# Mutations in a Minibinder Against a PRC-Barrel Domain-Containing Protein

The target is a PRC-barrel domain-containing protein, and the binder is a 63-residue minibinder. Every structure and binding outcome below is a model prediction, not a laboratory measurement, and whether any of these proteins binds in reality is unknown.

Target sequence: MPKKNDKSKESASIMAELYELSVPGQLIGKEVIDASARKIGVVRNVKLTFPPAKINVIIKGLDVEFQLPMDSISTVGGVVQLKEAIKQAEELEIRDIVRLREEIAREISSYLS

Starting binder sequence: SAFERLKRALKRAVEEIERIFDELIKLPPEATKREVRRILEKHLRAEGLTNFLIRITVRLPSQ

Predicted structure:
């Protein structure tokens, strides 16, 4: 049987998910605010893909995740401020942010054990 | 600052991923999963990346 026709992609590729060991960290676990000043989620992880090299931030909302280029971030302080409004996002309440952060912390802990 | 350290680490992570890719495309078609894992582990232990938990998925061309 020729191996040429298997279902693999033609070229190699890599995807890496990066988490921080503390939550909230410098980015992971922080609340995300869009340009309309809405709380839209919490940073879950950073996703690196190659080729080509791309750095994406994964933002977890209640029923949705947003994959945004790292360049979408304007500033990082106590919260992550985005450069643009995310039209498909809905505003979250503070209790939603707390819950999402706890879920992310549990996810990371599960990978460490 | 802590965020500046994070940005440097992300840039370093991209560099290591590029190095991993360069090694993976040189592997013979008979390369084992163990050989792939060795390459991954070599580069992911690079200084500057030790503060991350990294979960990595590799897709290789057909065997």
């Amino acid at each position: 049987m020729p191996k040429k026709n298997d279902k693999s992609k033609e070229s190699a590729s890599i995807m890496a998910e990066l988490y921080e060991l503390s939550v909230p960290g410098q980015l992971i676990g922080k609340e995300v605010i869009d340009a309309s000043a809405r709380k839209i989620g919490v940073v879950r992880n950073v996703k690196l893909t190659f080729p080509p090299a791309k750095i994406n931030v994964i933002i977890k909302g209640l029923d949705v995740e947003f994959q945004l280029p790292m360049d979408s971030i304007s500033t990082v302080g106590g919260v992550v401020q985005l450069k643009e409004a995310i039209k498909q996002a809905e505003e979250l309440e503070i209790r939603d942010i707390v819950r999402l952060r706890e879920e992310i912390a549990r996810e990371i802990s599960s990978y460490l054990s | 600052s802590a965020f500046e350290r994070l940005k440097r680490a992300l840039k370093r992570a991209v560099e290591e991923i590029e190095r991993i890719f360069d090694e993976l495309i040189k592997l013979p078609p008979e390369a084992t999963k163990r050989e792939v894992r060795r390459i991954l582990e070599k580069h992911l232990r690079a200084e500057g990346l030790t503060n991350f938990l990294i979960r990595i998925t590799v897709r290789l061309p057909s065997q």

The starting design meets the target through two elements. Its first helix lays a largely nonpolar face (F3, L6, L10, V14, I17, I20, F21) against target residues such as I14, L27, V46, L48, I55 and M70. Its strand runs alongside a target strand, where L53, R55, T57 and R59 form backbone hydrogen bonds with the target's Y19, E17, M15 and S13. Between these contacts, binder F52 and I54 rest on target L18.

Each variant below is built on the template, meaning the best design so far, and is compared with it.

## 1. L6H and L53F

Together, L6H and L53F leave the binder's predicted hold on the target much looser than the template's. In the template, helix residue L6 sits against target L27, while strand residue L53 contacts Y19, L21, Y111 and L112. H6 keeps L27 and adds E20 and Q26. F53 keeps the backbone hydrogen bond with Y19 but loses L21, and L10 loses V46 nearby. The larger ring may suit the L53 site poorly, but the pair cannot be separated. The template is unchanged.

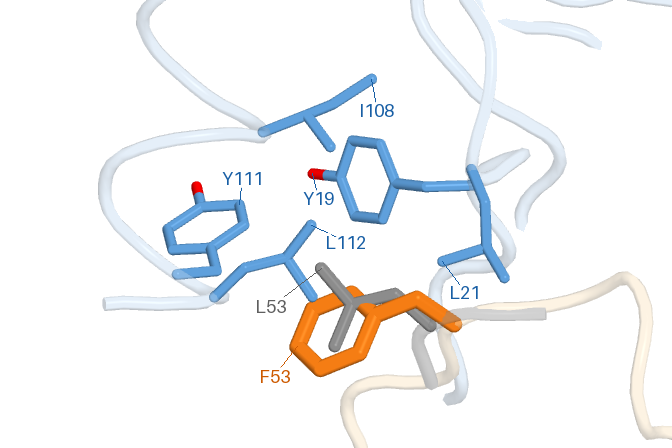
Close-up of L53F, with the old side chain in gray, the new one in orange, and target residues Y19, L21, I108, Y111 and L112 in blue. Throughout, dashed lines are the polar contacts of just the one model drawn; only those that persist from model to model count as bonds in the text.

## 2. L24I and I54L

Were the template to take on L24I and I54L, the predicted result would be no change in binding. On the first helix, L24 only grazes target I14, and I24 loses even that. On the strand, L54 covers target L18 just as I54 does. Both mutations swap one nonpolar side chain for another of equal size, which probably explains the small effect. Neither is carried forward.

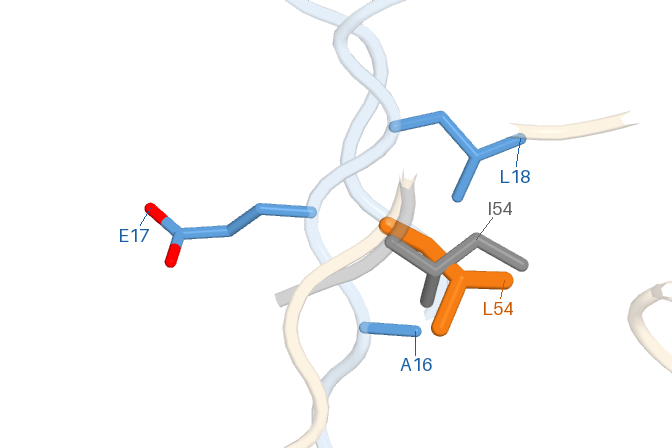
Close-up of I54L with target residues A16, E17 and L18.

## 3. N51H and I56L

With N51H and I56L, the complex is predicted to stay as intact as before. N51, in the loop before the strand, lightly touches target Y19, E20 and L21, and H51 does the same. On the strand, I56 brushes I14, M15 and A16, whereas L56 settles more firmly on A16. That modest gain in contact brings no predicted benefit, and the template stays as it was.

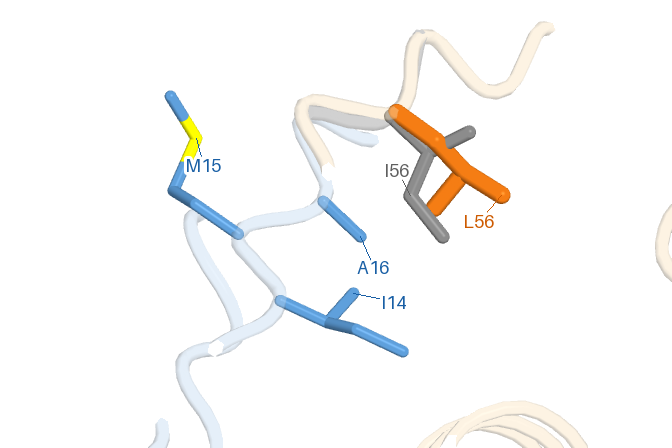
Close-up of I56L with target residues I14, M15 and A16.

## 4. P29K

P29K is, by prediction, a neutral mutation for binding. Position 29 lies at the start of the binder's second helix, and neither the proline nor the lysine makes lasting contact with the target. A change outside the interface would be expected to matter little. The template keeps P29.

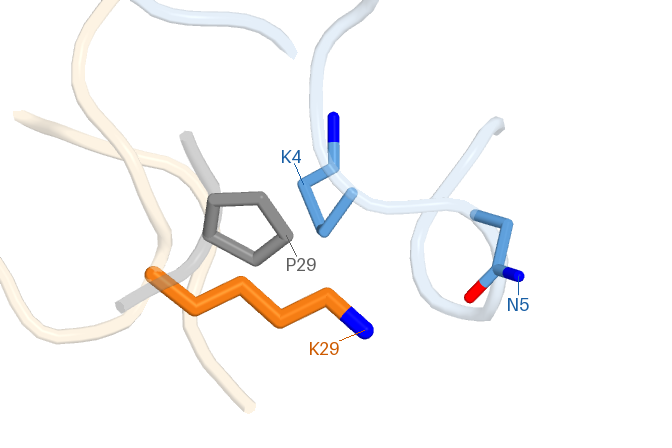
Close-up of P29K with target residues K4 and N5.

## 5. E18Y

With E18Y in place, the binder is predicted to underperform the template. E18 sits on the first helix against target F50. Y18 gives up that contact and only skims A53. Tyrosine is aromatic, but here its bulk appears to find no good surface. The mutation is not kept.

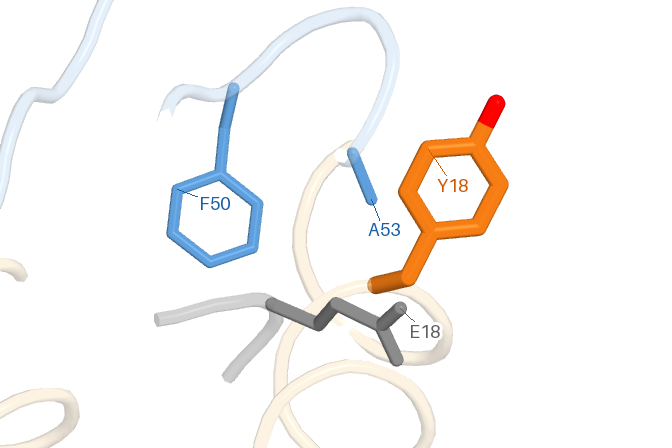
Close-up of E18Y with target residues F50 and A53.

## 6. L6W and E18R

L6W and E18R leave the binder's predicted hold on the target about as it was in the template. W6 reaches well beyond L27, touching E20, V23, V46 and M70 and forming a hydrogen bond to E20. R18 stays on F50, as E18 does. Meanwhile L10 loses V46, so the tryptophan may partly replace existing contact instead of adding to it. The template is retained.

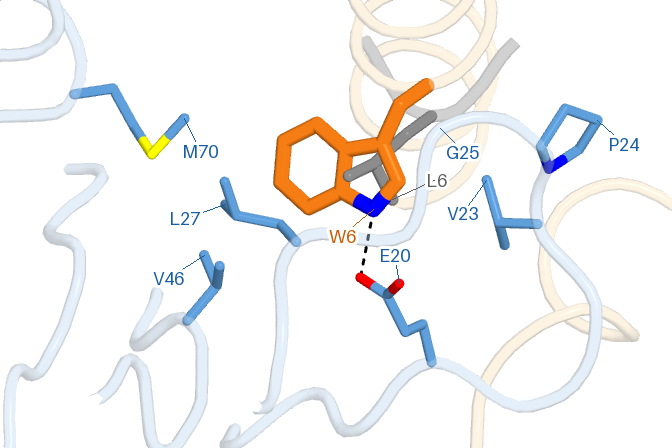
Close-up of L6W with target residues E20, V23, P24, G25, L27, V46 and M70.

## 7. I56D

Were the template to take on I56D, the predicted result would be an improvement in binding. The strand's I56 makes only slight contact with I14, M15 and A16, and D56 touches just the last two, also slightly. Elsewhere F3 gains L27, K7 gains M70 and V14 gains F50, while L10 loses V46 and both I17 and I20 lose I14. These mixed shifts do not clearly explain the gain. D56 is carried forward into the new template.

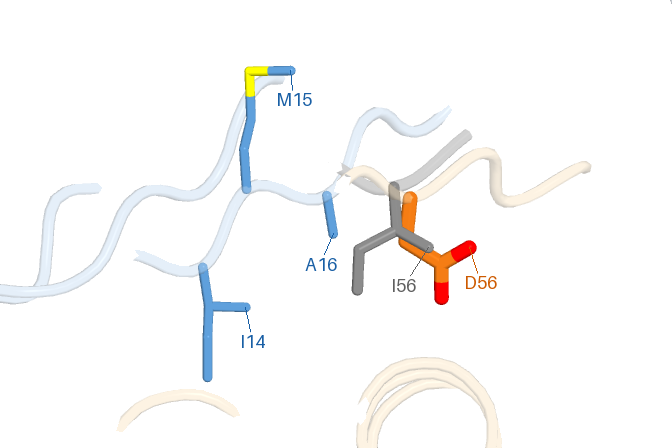
Close-up of I56D with target residues I14, M15 and A16.

## 8. E18T

With E18T, the complex is predicted to hold together as before. In the current template, the E18 side chain hydrogen-bonds to the backbone of target A53 and rests against that residue. T18 loses the hydrogen bond and touches F50 and A53 only in passing. That hydrogen bond therefore seems dispensable in the model. E18 remains in the template.

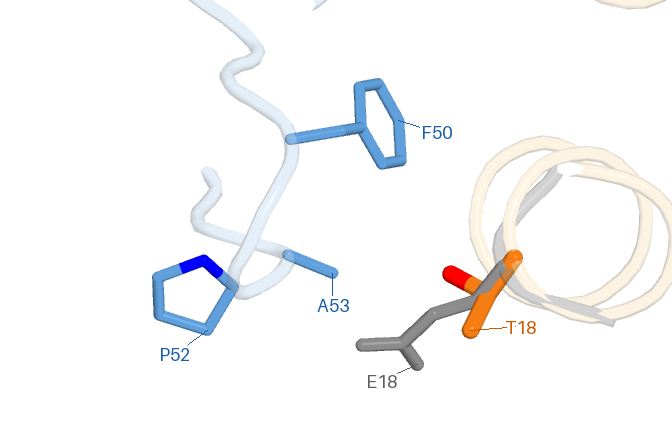
Close-up of E18T with target residues F50, P52 and A53.

## 9. T32I and R59L

T32I and R59L together are, by prediction, an upgrade to binding. T32, on the second helix, already meets target I14, and I32 keeps that contact with a more nonpolar side chain, which plausibly suits an isoleucine partner. On the strand, R59 lightly touches S13, while L59 forms a backbone hydrogen bond with it. N51 also gains contact with L21 and a hydrogen bond to S22. The two mutations were not tested apart, so credit stays shared. Both enter the template.

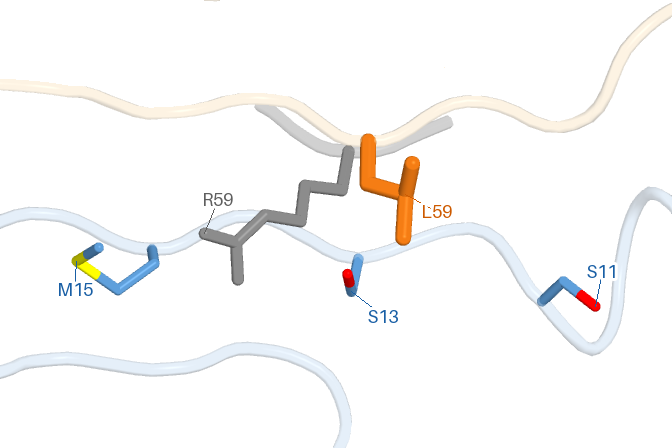
Close-up of R59L with target residues S11, S13 and M15.

## 10. K7E and L40W

With K7E and L40W in place, the binder is predicted to underperform the template. On the first helix, K7 lies near target M70 and D71; E7 rests on M70 but brings a negative charge close to negatively charged D71, a likely drawback. On the second helix, W40 keeps L48 and adds A16, so lost contact does not explain the result there. Neither mutation is kept, and their effects cannot be divided.

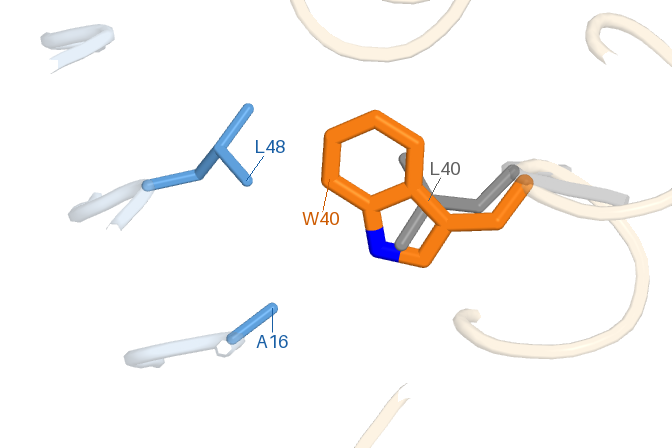
Close-up of L40W with target residues A16 and L48.

## 11. E18D

E18D leaves the binder's predicted hold on the target as it was in the template. D18 keeps the negative charge on a shorter side chain. It still rests on A53 but no longer hydrogen-bonds to that residue's backbone. As with threonine, the lost hydrogen bond carries no visible cost in the prediction. The template keeps E18.

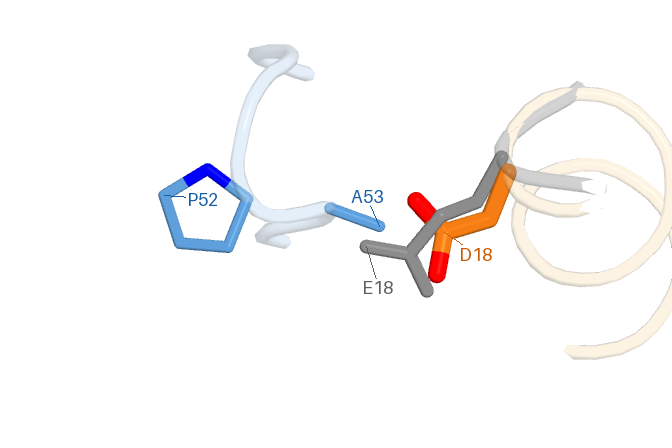
Close-up of E18D with target residues P52 and A53.

## 12. V36S and F52Y

Were the template to take on V36S and F52Y, the predicted result would be no change in binding. V36, on the second helix, sits against target I14, a contact that the smaller, polar S36 loses. On the strand, Y52 keeps the aromatic ring on L18 and E20. L10 also picks up L48, which may help offset the loss at I14. The template stays in place.

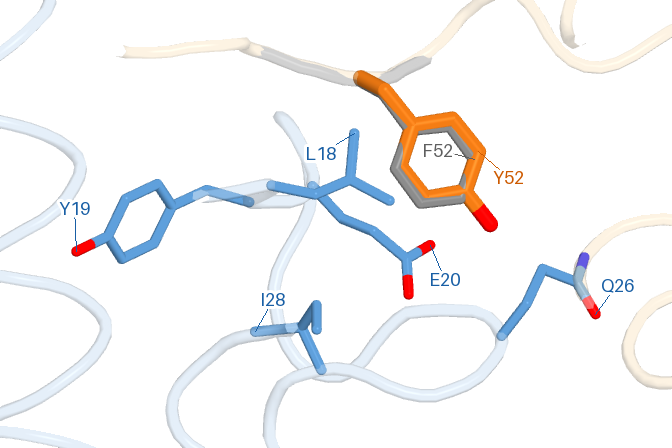
Close-up of F52Y with target residues L18, Y19, E20, Q26 and I28.

## 13. I17Y and L40R

Owing to I17Y and L40R, the complex is predicted to weaken greatly. Y17 still meets target F50 from the first helix. On the second helix, L40 rests firmly on L48, but R40 only grazes L48 and A16; a charged side chain is probably a poor match for that nonpolar leucine. Around them, L6 loses L27, and V14 loses both L48 and F50. The pair leaves the individual shares open, and neither mutation is carried forward.

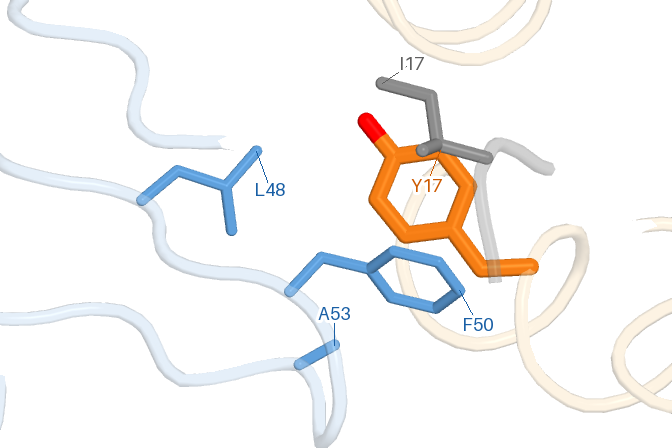
Close-up of I17Y with target residues L48, F50 and A53.

## 14. K11V and N51M

K11V and N51M together are, by prediction, neutral for binding. K11, on the first helix, forms a salt bridge with target D71; V11 gives it up and lightly touches I55. In the loop, M51 keeps the backbone hydrogen bond with L21 and the contact with that residue, but loses the hydrogen bond to S22. Neither lost polar link appears essential, unless opposing effects cancel. The template is unchanged.

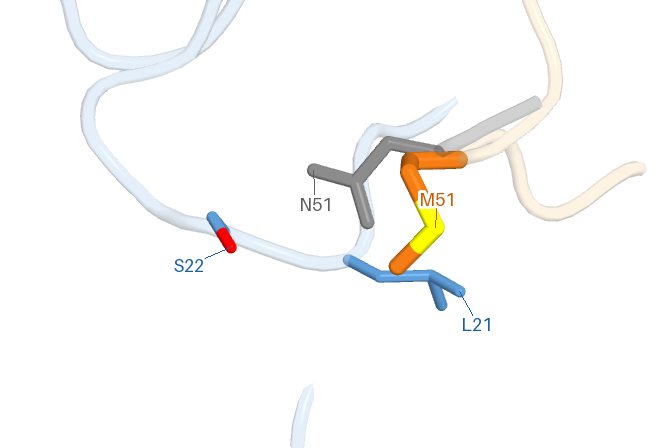
Close-up of N51M with target residues L21 and S22.

## 15. F52W and D56V

With F52W and D56V in place, the binder is predicted to outperform the template. F52 covers L18 and E20, and W52 extends to Y19 and I28 as well, plausibly because its aromatic surface is larger. V56 replaces the aspartate introduced earlier and still makes only light contact with I14, M15 and A16. L6 loses L27 and L10 loses L18, so the gain comes despite some loosening along the helix. Both mutations are carried forward, with their separate contributions unresolved.

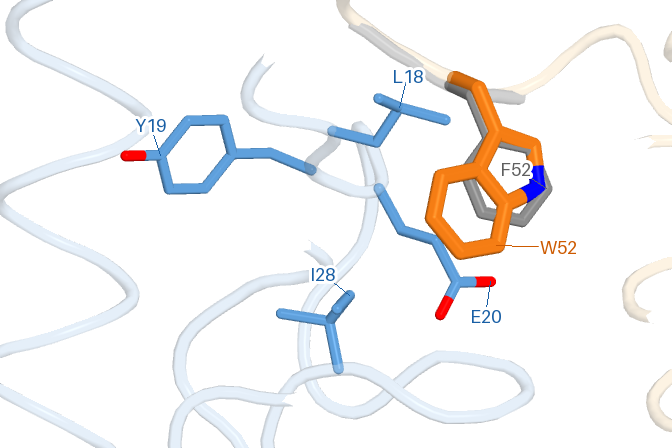
Close-up of F52W with target residues L18, Y19, E20 and I28.

## 16. L53Q and P61L

L53Q and P61L leave the binder's predicted hold on the target much looser than the template's. L53 had a backbone hydrogen bond with Y19 and contacts with Y19, Y111 and L112. Q53 loses all of these and meets E20 instead. L61 trades P61's contacts with E10, S11 and A12 for a backbone hydrogen bond with S13. The whole binder shifts: K7 gains a salt bridge with D71, but I32 and V36 both leave I14. Polar glutamine is probably a poor replacement beside Y111 and L112, though P61L may contribute. The template stands.

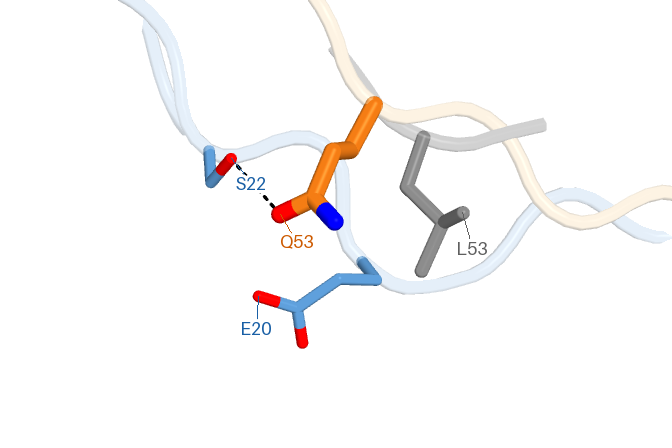
Close-up of L53Q with target residues E20 and S22, the old binder laid onto the new pose.

## The final design

The overall best is the template formed with F52W and D56V. It differs from the starting design by T32I, F52W, I56V and R59L, and is predicted to bind far better than that start.

Final binder sequence: SAFERLKRALKRAVEEIERIFDELIKLPPEAIKREVRRILEKHLRAEGLTNWLIRVTVLLPSQ

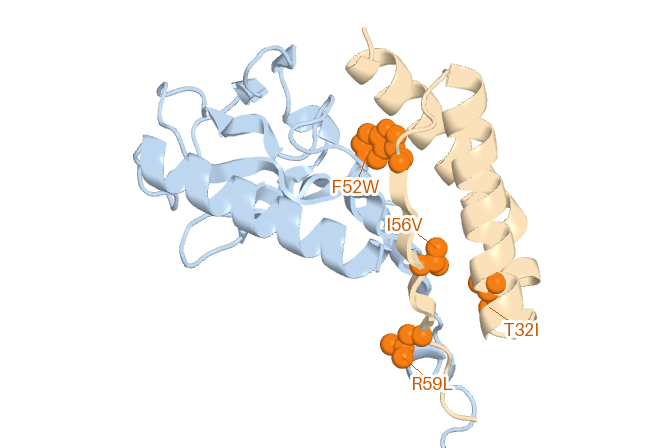
The whole final complex, with the target in pale blue, the binder in pale orange, and side chains that differ from the start as orange spheres.

## What this target wants from a binder

The predictions favor a strand paired with the target's S13–E20 stretch and helices that offer nonpolar side chains to I14, L48, F50, I55 and M70.

Position 53 is best left as leucine: phenylalanine and glutamine each appear in a heavily losing pair, though a partner mutation clouds both cases. Position 52 calls for an aromatic residue. Tyrosine is tolerated, and tryptophan belongs to an improving pair. Position 40, facing L48, also favors leucine, since tryptophan and arginine both appear in losing pairs. Isoleucine at 32 and leucine at 59 arrived together in an improvement, so their merits remain joined.

Position 18 is forgiving of glutamate, aspartate and threonine, and of arginine when paired with L6W, but tyrosine is predicted to hurt. Position 56 touches the target lightly and has no clear rule: aspartate alone improves on isoleucine, yet valine later replaces it within a better pair. Near D71, a negative charge at position 7 is a risk, although K7E was tested only alongside L40W. Added contact is no guarantee either, as L6W with E18R shows.